User: The target is a lipoyl-binding domain-containing protein from Bacillaceae.

Target sequence: MMEYEVFPKRWGNGQIITSPVKGSVVCIRVETGGKVLEQELIVMIREERGNVKQILTGTNGIVDKVSVKVGDKVVRGDVLLFIKEVL

Starting antibody Fv, numbered sequentially along each chain: VH: QVQLVQSGAEVKKPGSSVKVSCKASGGILSRLAISWVRQAPGQGLEWMGWILPIIGKTNYAQKFQGRVIITADESSNTAYMELNSLKSEDTAVYYCAKVHLDISELTGPATITPMDIWGQGTMVTVSS VL: DIVLTQTPLSLPVSLGDQASISCRSSQSLLNSDGNNLLHWYLQKPGQSPKLLIYKASNRASGVPDRFSGSGSGTDFTLKISRVEAEDLGVYFCSQSLGDFTFTFGAGTKLELK

The predicted pose of the binder on its target:
């Protein structure tokens, strides 16, 4: 899990967004190069039991990389995207 | 579940280099964080560095800075660790391991937690 | 620069015994989220290390409940309630608090007396 303890320096000016659950990607609301705001919904993942988890950003920034597409299967801890923080 | 499959044992001469591979079988490398750890015979574990393949970002232990190069190749789904200017004290088993990236909440940035999946290890012997 | 000190370095046991292994850190491993970033691994002879306990007290998937971890800050303990033959090997504590760095304790060898 990328993190850092809530300390912003672990990734320089960016954040790694990971899947909190095992499931399938059902919605991606962002694209590489797109601007995002803190608490914006970025990805939705359907668990095997049918529940849908909503993944929000933890920061303002620009989406630098996206490693998944709709329909992909993921497990807990998989990297979904990287957000480069602005300011 | 992903498995990390490493390249085979190597025997090297002092002064040469070794490049160990770590293939992410049953997973996608760009969704992982990969760490490298070594263990000299009869000794403990020593962290060398790690890579975040999605962006190619690396972080190396100070001891290995300048001698180690960790890379990732998305097309082959394989991470690599290259150690240059080998000495006899570099004789060790080299492991790759998946670092678990976890969010305590359902939102926000990942945190780095333990290495939860380890490769089988690659013995590198440096002798004249 | 976080140093982990494990005691004992060797722990001879009989099968069925309780075992207790200590890990002491030179700095607090409690992060701002309230998590202790201290982890335990078991390395059986001839095998790769395997994660046992993460964040001081959480058992990894598939780890039997005879393993328990406790402690906070600088002092941590791994306990095995009833040692089985498959538990023999070297136990390492590890920390992940430092800026994207990891360190390991020297290891504790759990062996039959």
């Amino acid at each position: 899990m990328m993190e850092y303890e809530v300390f912003p320096k672990r990734w320089g000016n960016g954040q790694i967004i990971t899947s909190p659950v095992k499931g399938s990607v059902v919605c991606i609301r962002v694209e590489t190069g797109g601007k995002v705001l803190e608490q914006e919904l970025i990805v939705m993942i359907r668990e095997e039991r049918g529940n849908v988890k909503q993944i929000l950003t933890g920061t303002n920034g620009i989406v630098d990389k996206v490693s998944v597409k709709v329909g992909d299967k993921v497990v807990r801890g998989d990297v979904l995207l990287f957000i480069k923080e602005v300011l | 579940q992903v498995q990390l499959v490493q390249s085979g044992a190597e025997v090297k001469k002092p002064g040469s280099s070794v490049k160990v591979s770590c293939k992410a079988s049953g997973g996608i490398l760009s969704r992982l964080a990969i760490s490298w750890v070594r263990q000299a015979p009869g000794q403990g574990l020593e962290w060398m560095g790690w890579i975040l393949p999605i962006i190619g970002k690396t972080n190396y232990a100070q001891k290995f800075q300048g001698r180690v190069i960790i890379t990732a190749d998305e097309s082959s789904n394989t991470a690599y660790m290259e150690l240059n200017s080998l000495k006899s004290e570099d004789t060790a088993v080299y492991y790759c391991a998946k670092v678990h990236l976890d969010i305590s909440e359902l939102t926000g940035p990942a945190t780095i937690t333990p290495m939860d999946i380890w490769g089988q290890g690659t013995m590198v012997t440096v002798s004249s | 620069d976080i140093v982990l000190t494990q005691t004992p370095l060797s722990l001879p046991v009989s099968l069925g015994d309780q075992a207790s292994i200590s890990c002491r850190s030179s700095q607090s491993l409690l992060n701002s989220d309230g998590n202790n970033l201290l982890h335990w691994y078991l390395q059986k002879p001839g095998q790769s290390p395997k994660l046992l306990i993460y964040k001081a007290s959480n058992r990894a998937s598939g780890v039997p409940d005879r393993f328990s971890g406790s402690g906070s800050g600088t002092d941590f303990t791994l306990k095995i309630s009833r040692v089985e033959a498959e538990d023999l090997g070297v136990y390492f504590c590890s920390q992940s608090l430092g800026d994207f760095t990891f360190t390991f304790g020297a290891g504790t060898k759990l062996e039959l007396k």

Every structure and outcome here is computed, with binding judged from modelled interfaces rather than measured.

What does the first step do, with heavy Ala110→Trp, heavy Thr111→Val and light Phe100→Tyr?

Reply: Predicted stability is essentially unchanged, so the starting design remains the working design. The antibody repositions, and heavy Trp110 meets target Lys9 but lacks alanine's backbone hydrogen bond with target Ile16. Heavy Val111 only grazes the target. Light Tyr100 keeps the contact with target Trp11 and adds a hydrogen bond to the Arg10 backbone, so gains and losses may cancel.

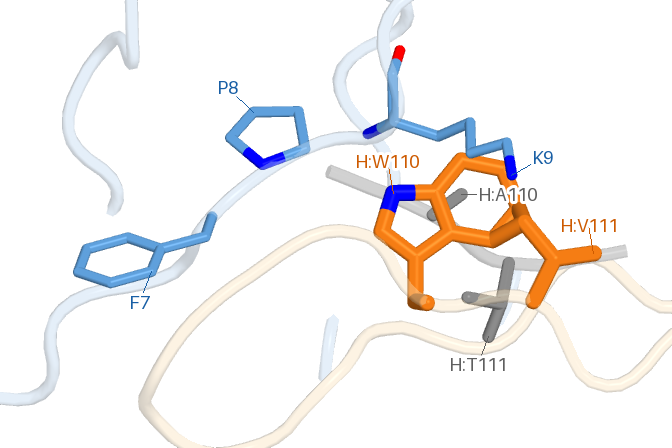
Heavy Ala110→Trp and Thr111→Val near target Phe7, Pro8 and Lys9, with old side chains gray, new ones orange and target residues blue. Each close-up shows one of several predicted models, with close polar atoms joined by dashes; the text follows the consensus of the predictions, so the two can differ.

User: What about light Asn31→His?

Reply: It makes no appreciable difference to predicted stability and is not kept. Asparagine only brushes target Glu5, and histidine finds no lasting partner, although the binding orientation changes.

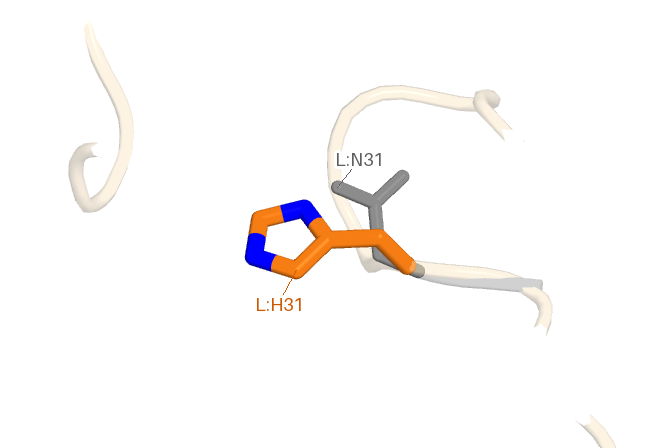
Light Asn31→His, with no target residue near enough to show.

User: And heavy Ile55→Pro?

Reply: This replacement is predicted to destabilize the complex and is dropped. Isoleucine in CDR-H2 rests against target Phe82, while the proline variant cannot be placed reliably. Proline may shorten that hydrophobic reach or distort the loop.

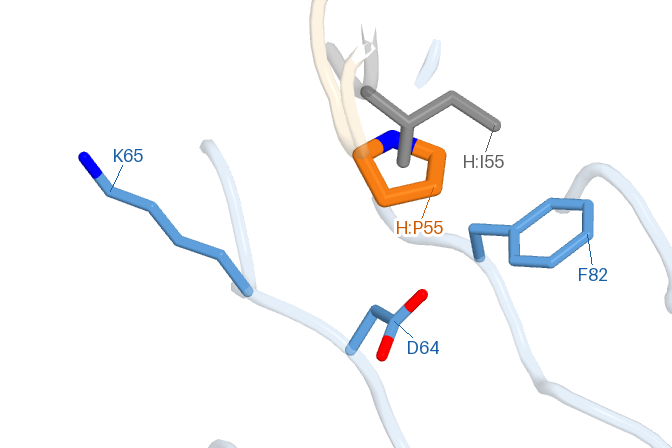
Heavy Ile55→Pro beside target Asp64, Lys65 and Phe82.

User: How does heavy Ile103→Ala fare?

Reply: It is predicted to stabilize the complex and enters the working design. Isoleucine in CDR-H3 lies against target Thr18, which alanine only skims. As the antibody resettles, heavy Leu101 gains contact with target Ile16 and a backbone hydrogen bond to Thr18, although heavy Asp102 loses its salt bridge with target Arg76. The smaller side chain may let the loop sit better against this strand.

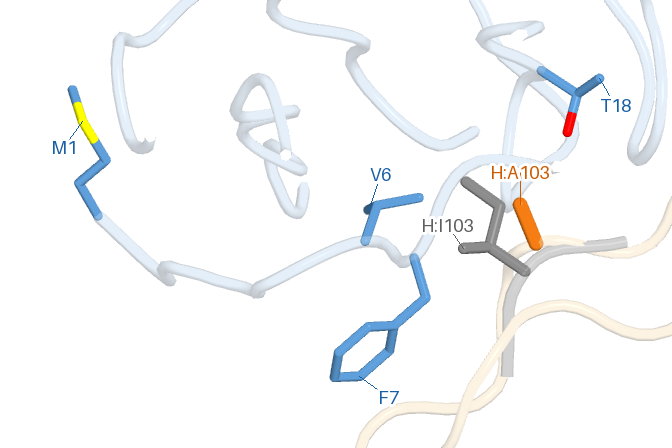
Heavy Ile103→Ala with target Val6, Phe7 and Thr18.

User: What happens with heavy Asn59→Tyr?

Reply: The complex is predicted to be destabilized, so asparagine stays. Tyrosine reaches target Trp11, where asparagine has no steady contact, but heavy Lys57 loses its hold on that ring. In the altered orientation, heavy Leu101 touches target Thr18 but gives up its hydrogen bond there and its Ile16 contact. The added aromatic contact seems to cost more than it brings.

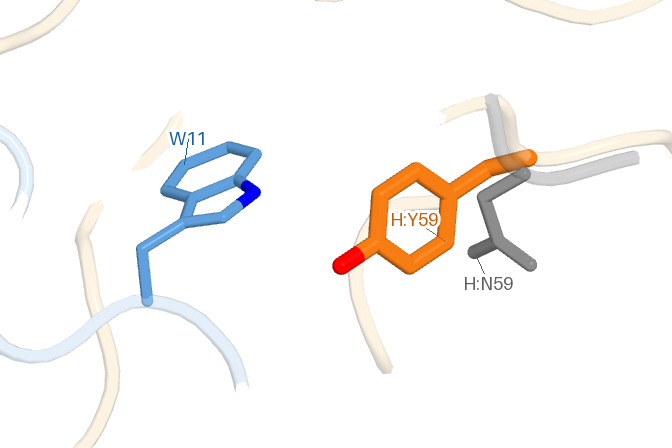
Heavy Asn59→Tyr next to target Trp11.

User: What if heavy Ile55→Arg, heavy Ala110→Ser and light Asp99→Ala go in together?

Reply: They are predicted to destabilize the complex severely and are discarded. In the working design, heavy Ile55 contacts target Phe82, while heavy Ala110 and, faintly, light Asp99 touch target Lys9. The variant has no dependable binding geometry. A charge beside Phe82 is a plausible liability, but this step cannot isolate it.

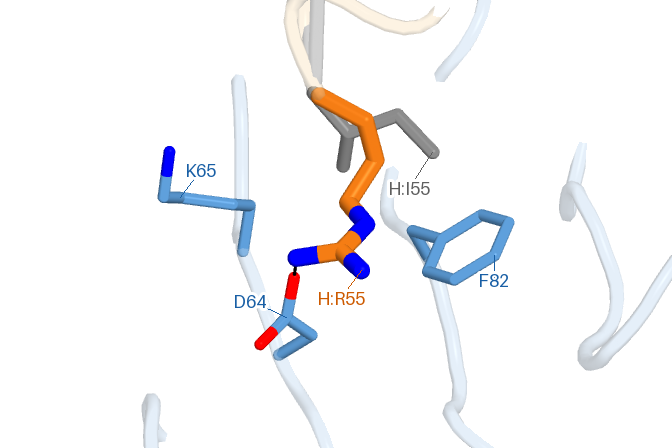
Heavy Ile55→Arg near target Asp64, Lys65 and Phe82.

User: Next come heavy Ile54→Leu, His100→Phe and Pro109→Val. What follows?

Reply: Together they are predicted to stabilize the complex greatly, and all join the working design. Heavy Leu54 retains target Lys65, Ser67 and Leu81, while contact with Val79 passes to heavy Leu52. Heavy Phe100 extends from target Arg76 to Gly77. Heavy Val109 meets target Pro8 and Gln15, where proline only brushed Phe7.

Heavy Asp102 also recovers its salt bridge with target Arg76, though heavy Arg31 loses a hydrogen bond to target Ser67 and heavy Leu101 moves from target Ile16 to Thr18. Better nonpolar fit could explain the gain, but no single replacement can be credited.

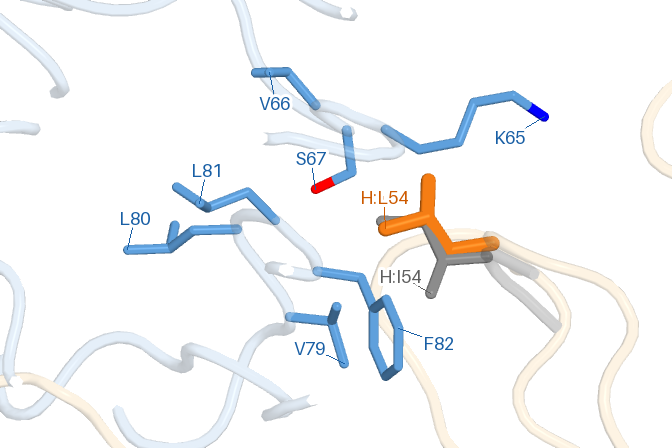
Heavy Ile54→Leu among target Lys65, Ser67, Val79 and Leu81.

User: How about heavy Glu105→Thr with light Phe100→His?

Reply: The pair is predicted to destabilize the complex and is left out. Threonine loses glutamate's salt bridge and backbone hydrogen bond with target Lys53. Histidine hydrogen-bonds to the target Arg10 backbone but gives up phenylalanine's contacts with Lys9 and Trp11. Either the lost charge pairing or the smaller, more polar ring could be responsible.

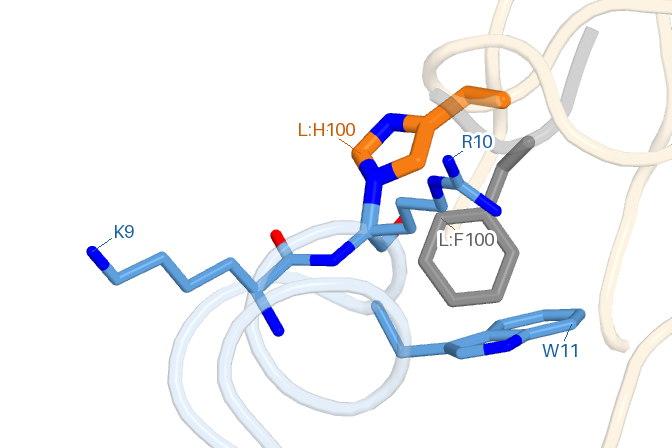
Light Phe100→His with target Lys9, Arg10 and Trp11.

User: And heavy Leu52→Glu, Phe100→Tyr and Leu101→Ile?

Reply: A large destabilization is predicted, so the working design stands. Heavy Leu52 normally nestles among target Trp11, Ile16, Val79 and Phe82, with heavy Phe100 at target Arg76 and heavy Leu101 at target Thr18. The variant's placement is too uncertain to read contacts from. Burying glutamate in that hydrophobic patch is probably costly, though the other replacements may contribute.

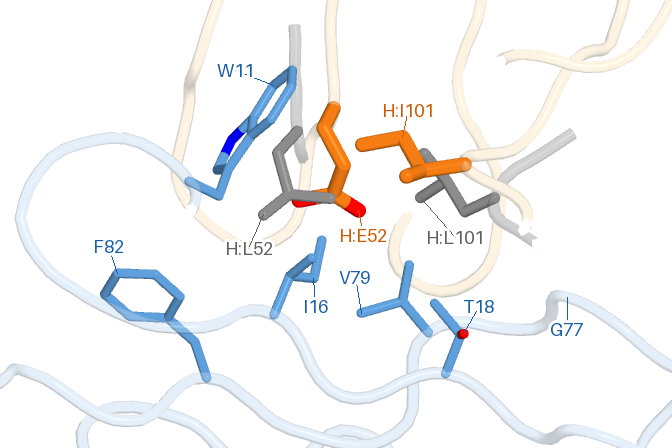
Heavy Leu52→Glu and Leu101→Ile near target Trp11, Ile16, Thr18 and Phe82.

User: What does heavy Leu101→Val do alone?

Reply: It is predicted to destabilize the complex sharply, so leucine stays. Valine still touches target Thr18 but lacks the backbone hydrogen bond. The antibody moves, and although heavy Arg31 regains its bond to target Ser67, heavy Glu105, Leu106 and Thr107 lose interactions with target Lys53, Leu56 and Gly58, respectively. A shorter side chain branching next to the backbone may unseat much of CDR-H3.

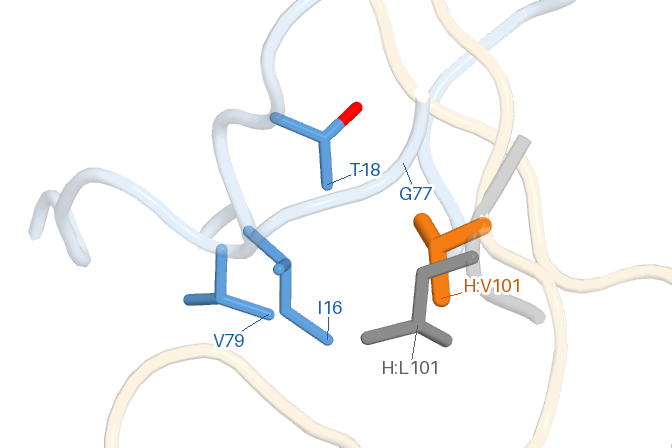
Heavy Leu101→Val with target Ile16, Thr18, Gly77 and Val79.

User: What comes of heavy Arg31→Tyr and Ser104→Glu?

Reply: This step is predicted to stabilize the complex, and both are carried forward. In CDR-H1, tyrosine trades arginine's salt bridge with target Asp72 for a hydrogen bond and loses the bond to the Lys73 backbone. It lies against target Ser67, Val68 and Asp78 and preserves the backbone pairing with Val79. Heavy Glu104, like serine, only grazes target Pro20. Light Lys55 also no longer sits close to target Arg76, possibly easing repulsion. Each replacement's share is unresolved.

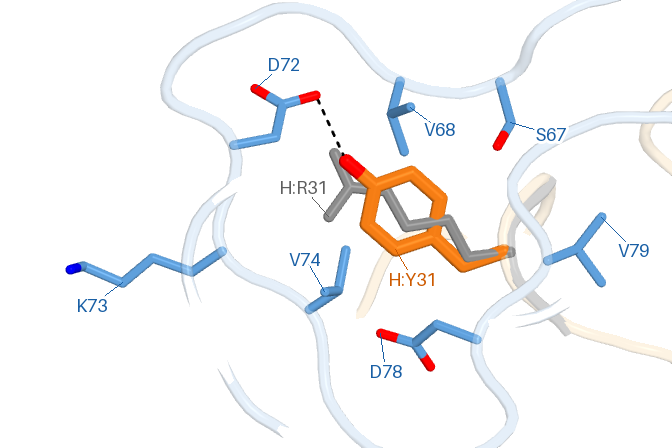
Heavy Arg31→Tyr with target Ser67, Val68, Asp72, Asp78 and Val79.

User: What about heavy Tyr31→Arg alongside heavy Thr107→Phe?

Reply: Destabilization is predicted, and neither is adopted. Arginine restores the salt bridge with target Asp72 and the bond to Lys73. Phenylalanine spreads beyond threonine's contact with target Gly58 to Val6, Gln39, Leu56 and Thr57, but heavy Glu105 loses its backbone hydrogen bond to target Lys53. Broader contact does not guarantee a better fit, and either replacement could be the cause.

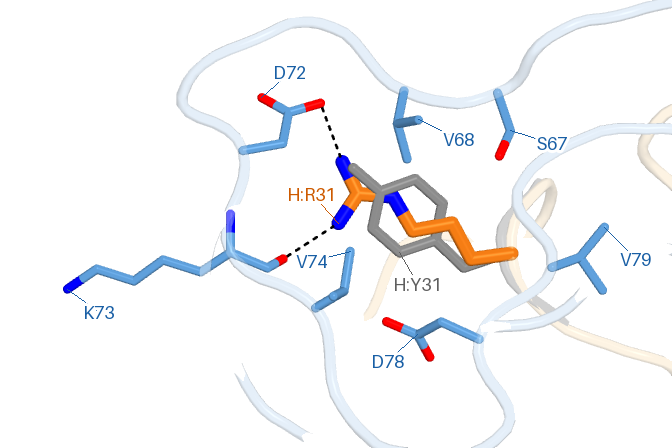
Heavy Tyr31→Arg beside target Val68, Asp72, Lys73 and Asp78.

User: And heavy Leu52→Met with Glu105→Ile?

Reply: The complex is predicted to be strongly destabilized, so both are rejected. Methionine keeps target Trp11, Ile16 and Val79 but misses Phe82. Isoleucine touches target Pro20 instead of pairing with Lys53, and heavy Asn59 loses a contact it has by now formed with target Trp11. Poorer hydrophobic filling and the missing salt bridge may both matter.

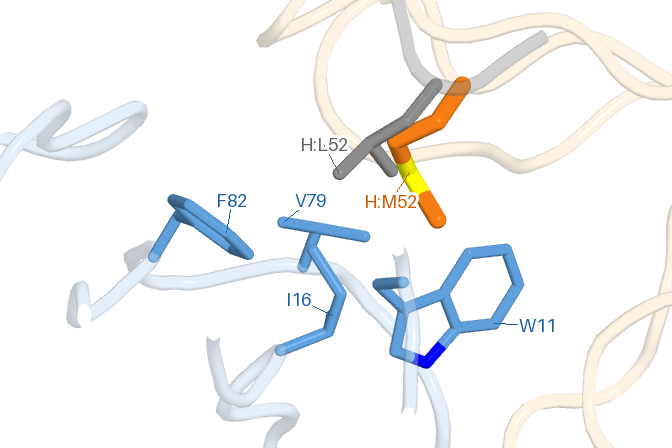
Heavy Leu52→Met among target Trp11, Ile16, Val79 and Phe82.

User: How do heavy Ile55→Val and Ala103→Ile fare?

Reply: They are predicted to destabilize the complex markedly and are not retained. Heavy Ile55 contacts target Phe82 and heavy Ala103 now fits against target Thr18 and Pro20, but the variant yields no trustworthy arrangement. Restoring bulk at 103 reverses an earlier favorable replacement, and valine may also fall short of Phe82.

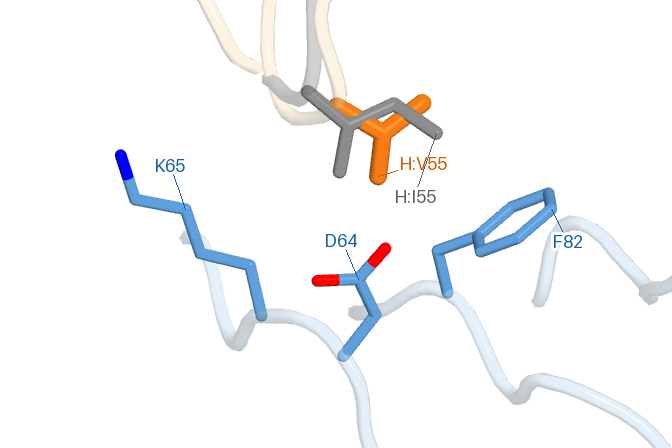
Heavy Ile55→Val, overlaid on the working design's pose, near target Asp64, Lys65 and Phe82.

User: What happens with heavy Leu54→Phe, Lys57→Leu and Asp102→Asn?

Reply: This combination is predicted to destabilize the complex considerably and is set aside. Phenylalanine adds target Val66, Val79 and Phe82 and a backbone hydrogen bond to Lys65, but heavy Leu52 loses Phe82, perhaps through crowding. Heavy Leu57 keeps lysine's contact with target Trp11, while heavy Asn59 loses it. Neutral heavy Asn102 cannot keep the salt bridge with target Arg76, another possible cost.

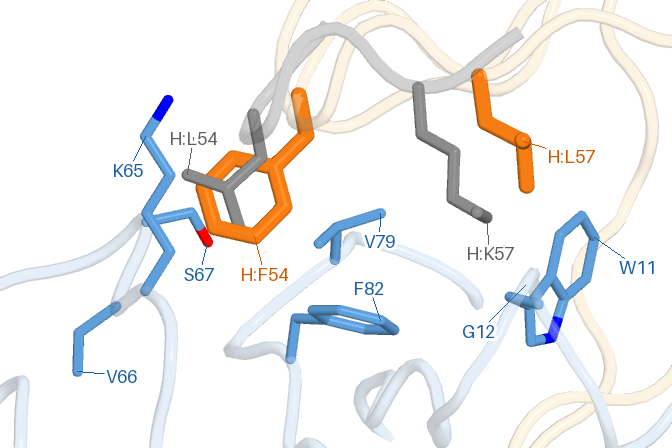
Heavy Leu54→Phe and Lys57→Leu with target Trp11, Lys65, Val79 and Phe82.

User: And heavy Lys57→Phe, Leu106→Met and Thr107→Gln?

Reply: Here the prediction is severe destabilization, leaving the working design unchanged. The original residues contact target Trp11, pair backbones with target Leu56 and rest on target Gly58, respectively. With no reliable model of the variant's interface, the contacts cannot explain the loss.

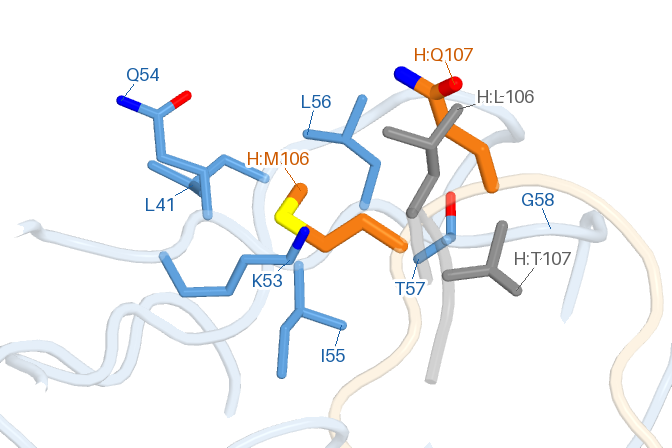
Heavy Leu106→Met and Thr107→Gln, overlaid on the working design's pose, near target Lys53, Leu56 and Gly58.

User: What about heavy Tyr31→Val, Leu54→Asp and Leu101→Asn?

Reply: These are predicted to destabilize the complex greatly, and none is kept. The variant cannot be docked with confidence. Valine lacks tyrosine's hydroxyl for target Asp72, aspartate brings charge beside target Leu81, and asparagine replaces the leucine at target Thr18. Any of these could contribute.

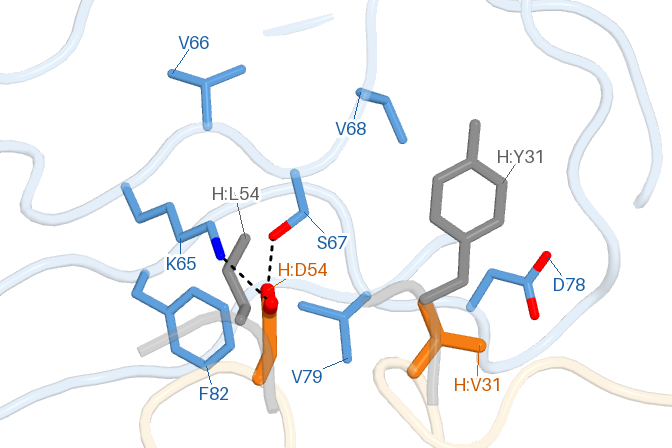
Heavy Tyr31→Val and Leu54→Asp near target Lys65, Ser67, Val68 and Val79.

User: What do light Asn31→Gln and Asp33→Ser do?

Reply: Predicted stability stays about level, and the working design is retained. Neither CDR-L1 position holds a steady target contact before or after.

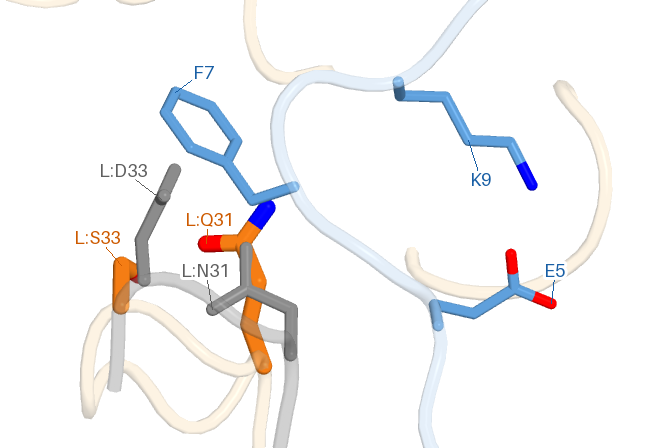
Light Asn31→Gln and Asp33→Ser with target Glu5, Phe7 and Lys9.

User: Which design is best overall, and what does this target want?

Reply: The best carries heavy Arg31→Tyr, Ile54→Leu, His100→Phe, Ile103→Ala, Ser104→Glu and Pro109→Val. It is predicted to form a much more stable complex than the start, with a confidently modelled interface.

Final sequence: VH: QVQLVQSGAEVKKPGSSVKVSCKASGGILSYLAISWVRQAPGQGLEWMGWILPLIGKTNYAQKFQGRVIITADESSNTAYMELNSLKSEDTAVYYCAKVFLDAEELTGVATITPMDIWGQGTMVTVSS VL: DIVLTQTPLSLPVSLGDQASISCRSSQSLLNSDGNNLLHWYLQKPGQSPKLLIYKASNRASGVPDRFSGSGSGTDFTLKISRVEAEDLGVYFCSQSLGDFTFTFGAGTKLELK

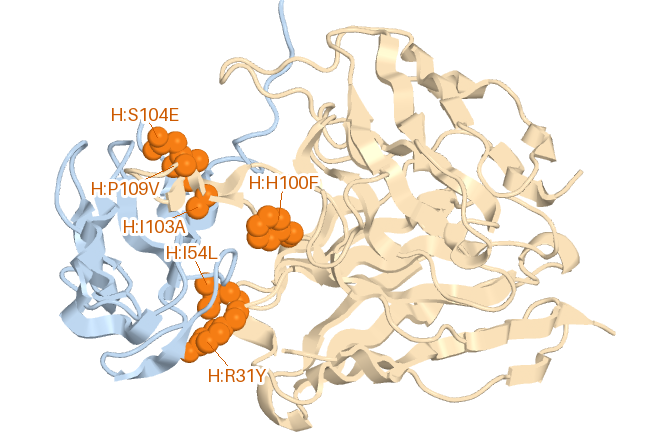
The final complex, with the target pale blue, the binder pale orange and side chains that differ from the start as orange spheres.

The predictions favor a heavy-chain interface with closely fitted hydrophobic residues in CDR-H2: Leu52 among target Trp11, Ile16, Val79 and Phe82, Leu54 by target Leu81, and Ile55 on target Phe82. Heavy Trp50, Lys57 and Asn59 and light Phe100 also surround target Trp11.

In heavy CDR-H3, they favor leucine at 101 and a small residue at 103 beside target Thr18, with backbone hydrogen bonds to target Ile16, Thr18, Lys53 and Leu56. Acidic heavy Asp102 and Glu105 match target Arg76 and Lys53. Heavy Tyr31 by target Asp72, heavy Phe100 by target Arg76 and heavy Val109 by target Gln15 also appear suitable, although their support, like that for the acids, comes from combined replacements.

On the heavy chain, the predictions argue against proline at 55, tyrosine at 59, valine at 101 and isoleucine at 103. Less directly, they discourage charge at 52, 54 or 55, loss of the salt-bridging acids, and added bulk that displaces neighboring contacts.